# Refining a minibinder against an allene oxide cyclase barrel-like domain-containing protein

Target sequence: MTAENSGYATGTVEIVSYQDNRLGPADPSGIELLYTITEFQYTGGMDGRGYHVYIQRVHSDTGPFRVMARVVGSLGGRSGTFVTEGTGTRRPTGPVDVDWHIVEGSGTGELTGATGSGTVTTTDDGVVRYTLSYQLPQGRSTVTSSWGGG

Starting binder sequence: GEEEARAFLSRYSPELLKKALAFVLRKRRERREGEPIYLDREEARRHVPDEEVPPFFFIAIQFSSPENRRLRRLAVRRFFR

Predicted starting complex, target first:
């Protein structure tokens, strides 16, 4: 194990696009199912584009949701893609907090083998912030995979 | 509930709220039958100064959501009758 196995990424998210839909008709239970497709631009320790789908179960303006996403870009200066899963609770007109993690086995490129977990939060002024503690279990710290100049 | 909706509407300037609500209502009128409301940040940029885009777009998202009907109805009553 090398000292380069772990990292901590923070930063901000711009919501690039947003689409919110009812899944199926309303019924007498008062429970609504919603799906939300949104695109995020990550800046900071992560730098790239995220493609997200949320599925929400809402009753009286609140309820749990699950999110799955693919992130394309870089994490800690390493390029590739990965998939995340997350959960949270929708609150009426309030900030939304998501607990999320990297799906094990989903990393590609320089992010192969990445794992991690973190949060996404929205502040009252509409700024979205994230955290991600991550690990690369093989510690790819050598230069044996370099192709430049030589 | 209604208390949270009123608190939300008190958090932002009436001008910003009106602009965001108008933006969403126009998107609702213009959508194809059966399609969801689609909100794009670059389009939103045309309606407010750059520094106001984050709160503007956040408000628009809240007004566009199906689960926020009470918020949207209260805002329409307050600003557009």

The target is an allene oxide cyclase barrel-like domain-containing protein from Pseudonocardiaceae. Its site includes a strand running from Glu14 to Arg22, a neighboring patch where Leu34 and Val58 lie among charged residues, and loops carrying Asp61, Thr93, Asp124 and Asp125. The 81-residue binder meets this surface with helices and loops.

All structures here are predicted, and every binding outcome is computed from them rather than measured. Each candidate carries one or more replacements in the binder and is compared with the parent, the best design so far.

## Pro36 to Tyr

This replacement does essentially nothing to predicted binding. The loop proline rests against target Gln19 and Asn21, whereas tyrosine lies against Asp20. The exchange appears to be even, and the parent stays.

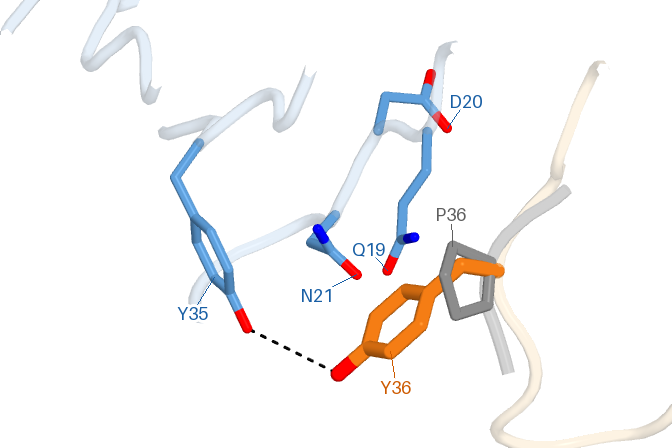
Pro36 to Tyr, with the old side chain gray, the new one orange, and target residues including Gln19, Asp20 and Asn21 blue. Only one of the repeated predictions is pictured each time, with dashes for its possible hydrogen bonds; the text goes by what most predictions agree on, which may be fewer bonds.

## Glu67 to Ala

With Ala67 in place, the binder is predicted to outperform the parent by a wide margin. The loop glutamate forms a salt bridge with target Arg90, but also sits near the negative charge of target Asp20. Alanine only grazes the patch, while binder Ser65 gains a hydrogen bond to Arg90.

Relief of repulsion, or of the cost of burying a charge, probably outweighs the lost salt bridge. This candidate becomes the parent.

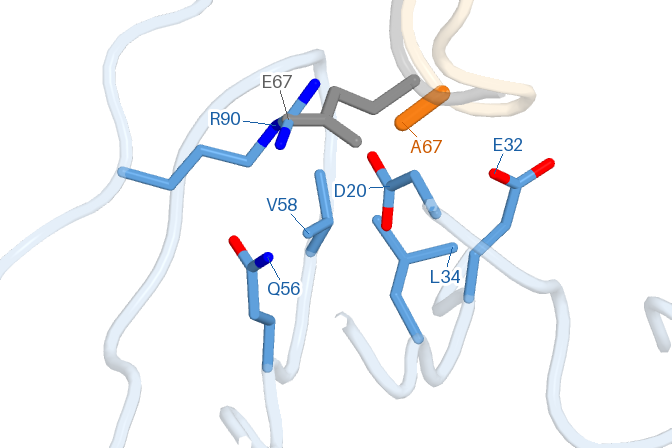
Glu67 to Ala among target Asp20, Glu32, Leu34, Val58 and Arg90.

## Pro55 to Arg

Arginine here improves predicted affinity for the target. Both residues, in helix 4, lean on target Asp125, but arginine adds a hydrogen bond between the two backbones. Proline has a constrained backbone and no amide hydrogen, so its removal may matter as much as adding a positive charge near an acidic loop. Arg55 is carried forward.

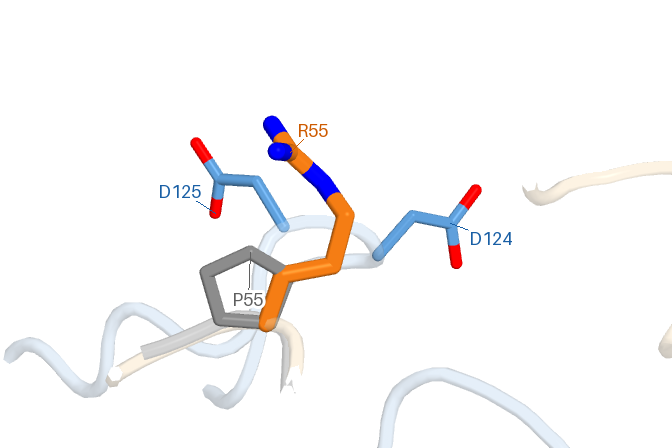
Pro55 to Arg beside target Asp124 and Asp125.

## Glu4 to Ala

If Glu4 becomes alanine, the binder is expected to bind equally well. The glutamate in helix 1 touches target Pro92, and alanine hardly reaches it, suggesting that this contact contributes little. The parent keeps Glu4.

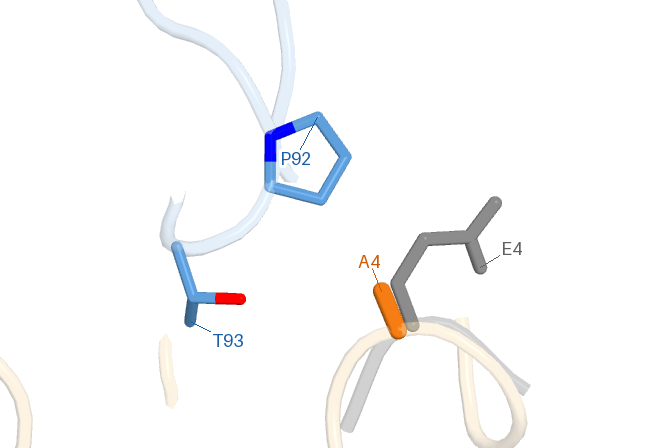
Glu4 to Ala near target Pro92 and Thr93.

## Arg28 to Glu, Phe58 to His and Pro66 to Leu

Together, these replacements improve predicted binding. Leu66, in a loop, keeps proline's contacts with target Asp20, Asn21 and Arg22, reaches Leu34, and adds a backbone hydrogen bond to Asp20. His58 in helix 4 stays against target Gly126 and trades Thr122 for Asp124. Position 28 in helix 2 has no lasting contact before or after.

Leucine's nonpolar reach and free amide offer a plausible explanation, but its share cannot be separated from the others. All three enter the parent.

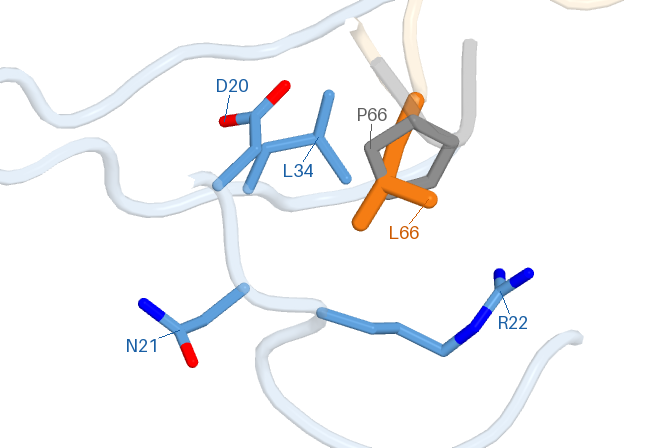
Pro66 to Leu with target Asp20, Asn21, Arg22 and Leu34.

## Tyr12 to Lys, Leu39 to Gln and Arg70 to Glu

With these three in place, modelled binding falls far below the parent's. In the loops, Lys12 keeps tyrosine's hydrogen bond to the target Asp124 backbone and adds a salt bridge, while Gln39 preserves leucine's contacts with target Tyr18.

In helix 5, Glu70 gives up arginine's salt bridge to target Asp61 and makes no stable contact. Reversing a charge opposite an acid is a likely cause, though it is not tested alone. The candidate is dropped.

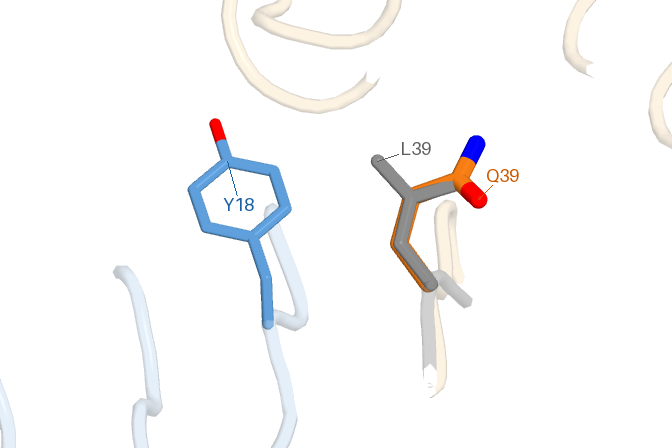
Leu39 to Gln beside target Tyr18.

## Glu4 to Phe, Pro36 to His and Arg55 to Asn

This combination greatly weakens predicted affinity. Position 4 shifts its contact from target Pro92 to Thr93, and His36 adds a hydrogen bond to target Asn21. Asn55, however, loses the backbone bond and nearly all contact with target Asp125.

Binder Phe8 also leaves target Thr93, and binder Tyr12 loses its hydrogen bond to Asp124. A looser hold on the target's loops may explain the decline. The parent is unchanged.

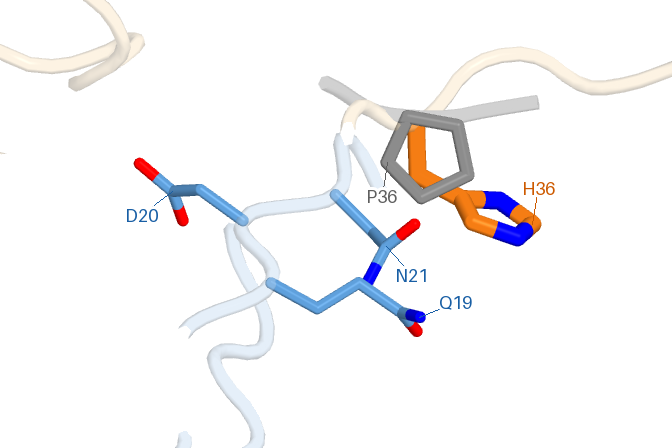
Pro36 to His with target Gln19, Asp20 and Asn21.

## Arg69 to His

If histidine takes position 69, the binder is predicted to bind about as well as before. Arginine in helix 5 pairs with target Glu32 but also lies near the positive Arg22. Histidine scarcely meets either, so the lost attraction and lost repulsion may cancel. Arg69 stays.

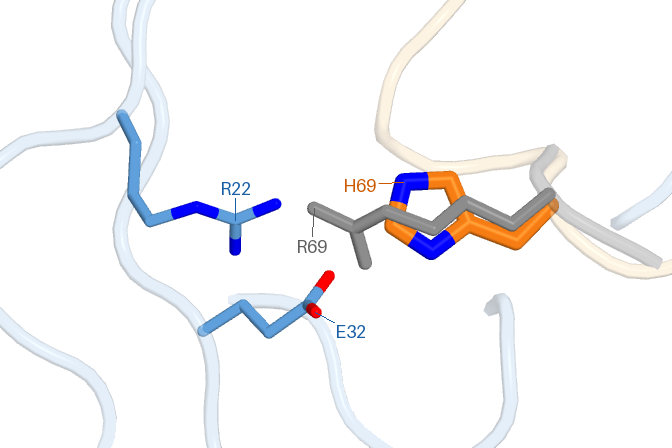
Arg69 to His near target Arg22 and Glu32.

## Arg11 to Met

The Met11 variant makes essentially no difference to computed binding. From helix 1, methionine still lies against target Asp124 but cannot form arginine's salt bridge. The backbone bond between binder Arg55 and target Asp125 also disappears, so neither interaction seems indispensable. The replacement is not adopted.

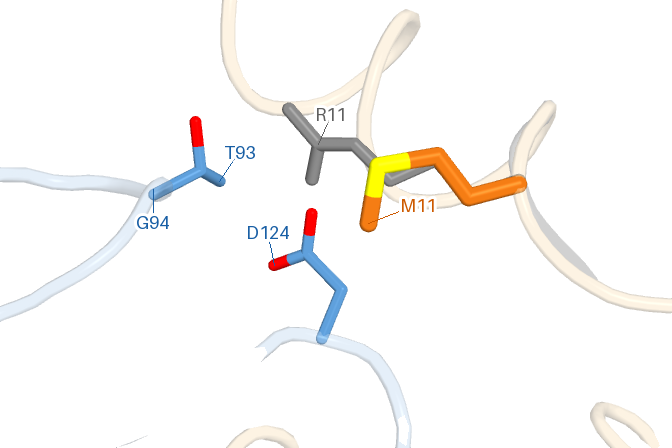
Arg11 to Met with target Thr93, Gly94 and Asp124.

## Gly1 to Val, Pro36 to Gln and Ala67 to Arg

With these replacements, the binder is predicted to underperform the parent severely. Position 1 remains at the fringe, and Gln36 keeps proline's contacts while adding a backbone hydrogen bond to target Gln19.

Arg67 extends beyond alanine to target Leu34 and the Arg91 backbone, but puts a positive charge beside target Arg90. Binder Pro54 and Arg55 lose interactions too. Repulsion may outweigh the added contacts, although the combination leaves the cause uncertain. The parent stands.

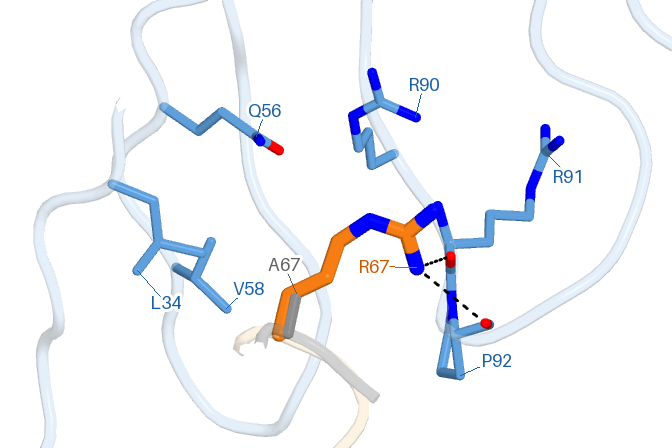
Ala67 to Arg among target Leu34, Val58, Arg90 and Arg91.

## Leu39 to Phe

Phenylalanine here weakens predicted affinity. Leucine lies against target Tyr18 and pairs with its backbone. Phenylalanine touches both Ile15 and Tyr18, but its backbone bonds to target Val16, leaving binder Ile37 to pair with Tyr18. Binder Pro36 loses its hold on target Gln19 and Asn21.

The loop thus appears to slip along the strand into a less favorable alignment in this candidate. Leu39 is retained.

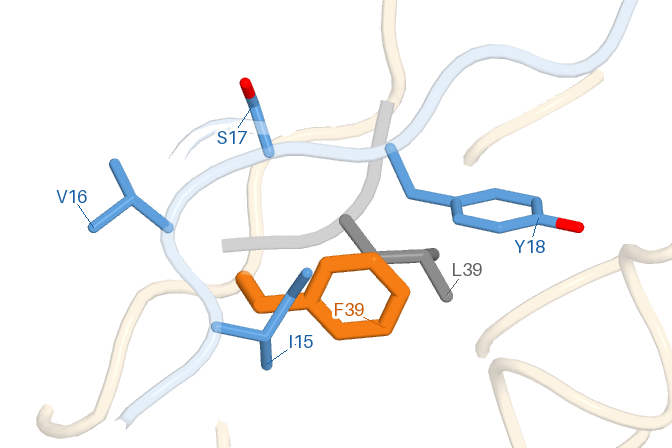
Leu39 to Phe along target Ile15 to Tyr18, with the old binder superimposed on the new pose.

## Pro54 to Asp

If Pro54 becomes aspartate, binding is expected to stay level. This helix 4 position goes from resting on target Gly126 to merely brushing it. Meanwhile, binder Arg41 exchanges a hydrogen bond to the target Ile15 backbone for a salt bridge with Glu14. The changes seem minor or offsetting, and Pro54 remains.

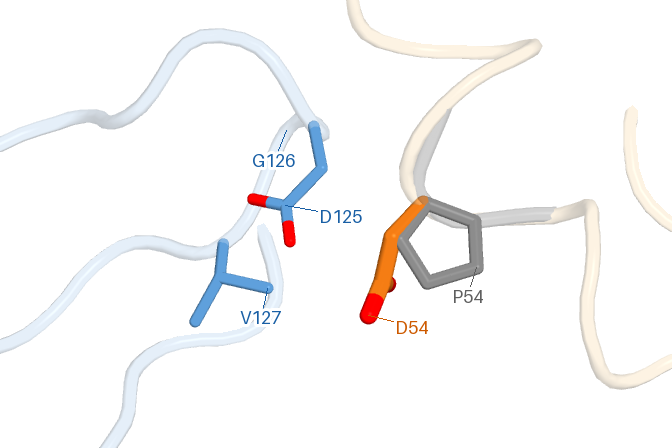
Pro54 to Asp near target Asp125, Gly126 and Val127.

## Leu39 to Phe, Arg55 to Leu and Ala67 to Lys

This variant sharply reduces predicted binding. Phe39 keeps the backbone pairing with target Tyr18 this time, so the ring does not always displace the loop. Leu55 touches target Asp125 without arginine's backbone bond. Lys67 gains a hydrogen bond to target Gln56, but gives up alanine's contact with Val58 and brings positive charge close to Arg90.

That repulsion echoes the Arg67 candidate, though any of the three replacements could contribute. None is kept.

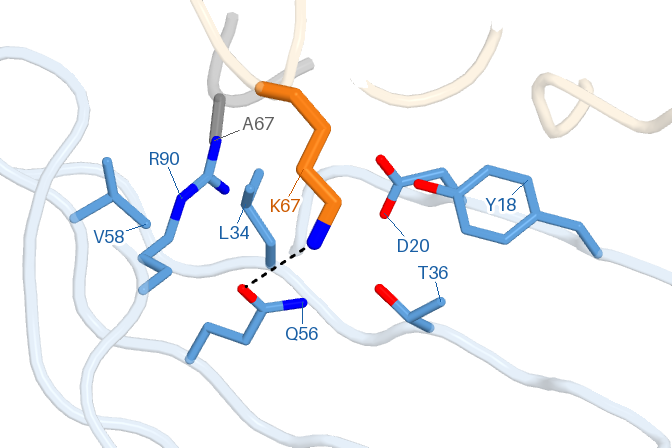
Ala67 to Lys with target residues including Asp20, Gln56, Val58 and Arg90.

## Phe8 to Met

With Met8 in place, the binder matches the parent in modelled binding. The helix 1 phenylalanine lies against target Thr93, while methionine finds no consistent partner. That ring contact appears dispensable, but nothing is gained and Phe8 stays.

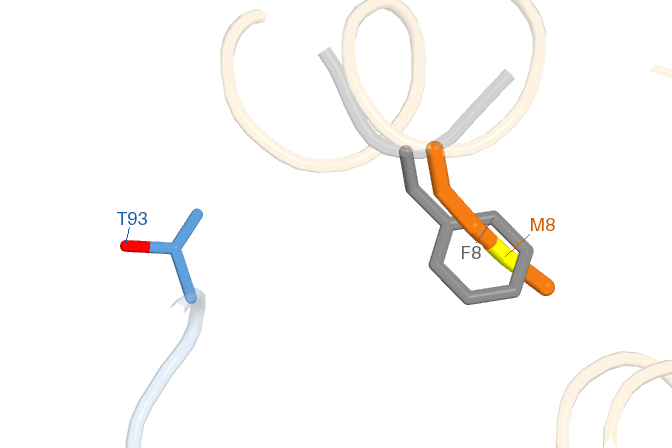
Phe8 to Met near target Thr93.

## Tyr12 to Phe, Ile61 to Gly and Ser64 to Ala

This set lowers predicted affinity by a large margin. Lacking a hydroxyl, Phe12 loses the hydrogen bond to the target Asp124 backbone and settles against Asp125. In helix 4, Gly61 removes the side chain that covers target Ile15 and Tyr18, while Ala64 meets Tyr18 more closely than serine does.

Glycine may both leave a nonpolar gap and destabilize the helix, though its effect is not isolated. The candidate is set aside.

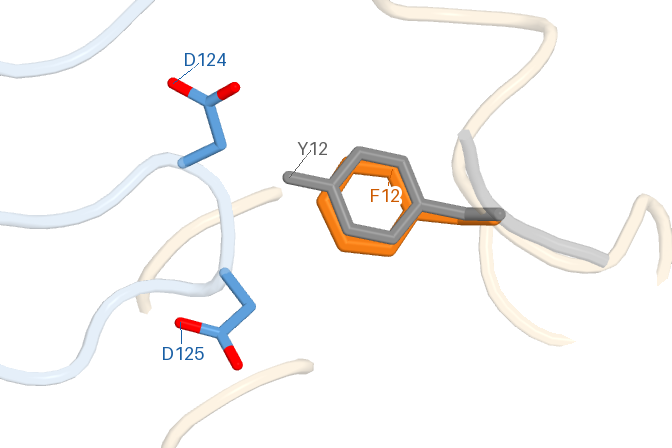
Tyr12 to Phe beside target Asp124 and Asp125.

## Ala67 to Phe

If Ala67 becomes phenylalanine, the binder is predicted to bind equally well. The ring keeps contact with target Val58 and Arg90 and extends to Asp61, Thr62, Arg91 and Pro92. Elsewhere, binder Tyr12, Pro54 and Arg55 lose interactions with the target's Asp124 to Gly126 loop, perhaps offsetting the gain.

Because a bulky neutral residue is tolerated, charge seems a likelier concern than size at this position. The parent keeps Ala67.

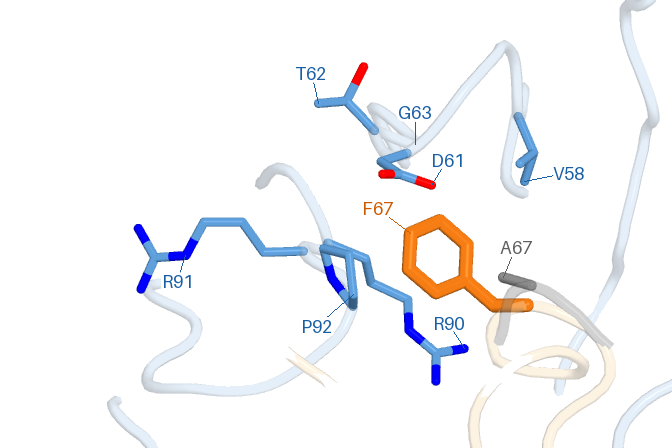
Ala67 to Phe among target Val58, Asp61, Thr62 and Arg90 to Pro92.

## The resulting design

Best overall sequence: GEEEARAFLSRYSPELLKKALAFVLRKERERREGEPIYLDREEARRHVPDEEVPRFFHIAIQFSSLANRRLRRLAVRRFFR

This design carries Arg28 to Glu, Pro55 to Arg, Phe58 to His, Pro66 to Leu and Glu67 to Ala. It is predicted to bind far better than the starting binder, and its interface is modelled with confidence.

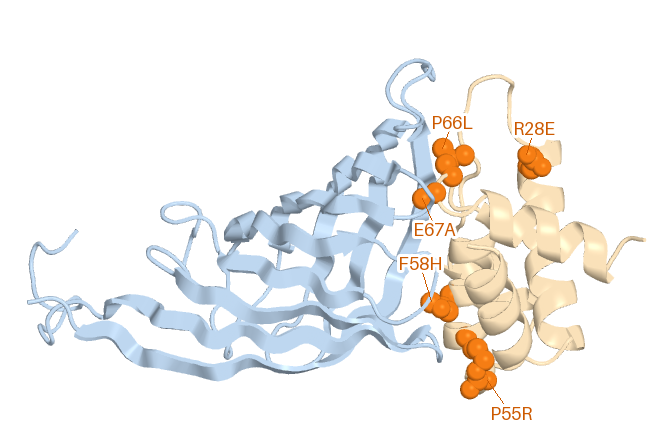
The final complex, with the target pale blue, the binder pale orange, and side chains that differ from the start as orange spheres.

## What this target wants from a binder

Along the target strand, the predictions favor backbone pairing from binder Leu39 and Arg41 to target Tyr18 and Val16, with nonpolar binder Phe57 and Ile61 covering target Ile15. Leucine is preferred to phenylalanine at position 39.

Near target Asp20, Val58 and Arg90, they favor an uncharged residue at binder position 67, where alanine suffices and glutamate is strongly disfavored. Leucine at 66 is favored as part of a set with His58 and Glu28. At the target's acidic loops, the preferred design places binder Arg55 against Asp125, the Tyr12 hydroxyl on the Asp124 backbone, and Arg70 opposite Asp61.

The predictions caution against a positive charge at binder position 67, an acid at 70, glycine at 61, and losing Tyr12 or Arg55, although these warnings come from combined replacements. The single replacements at positions 4, 8, 11, 36, 54 and 69 change little, suggesting room for variation there.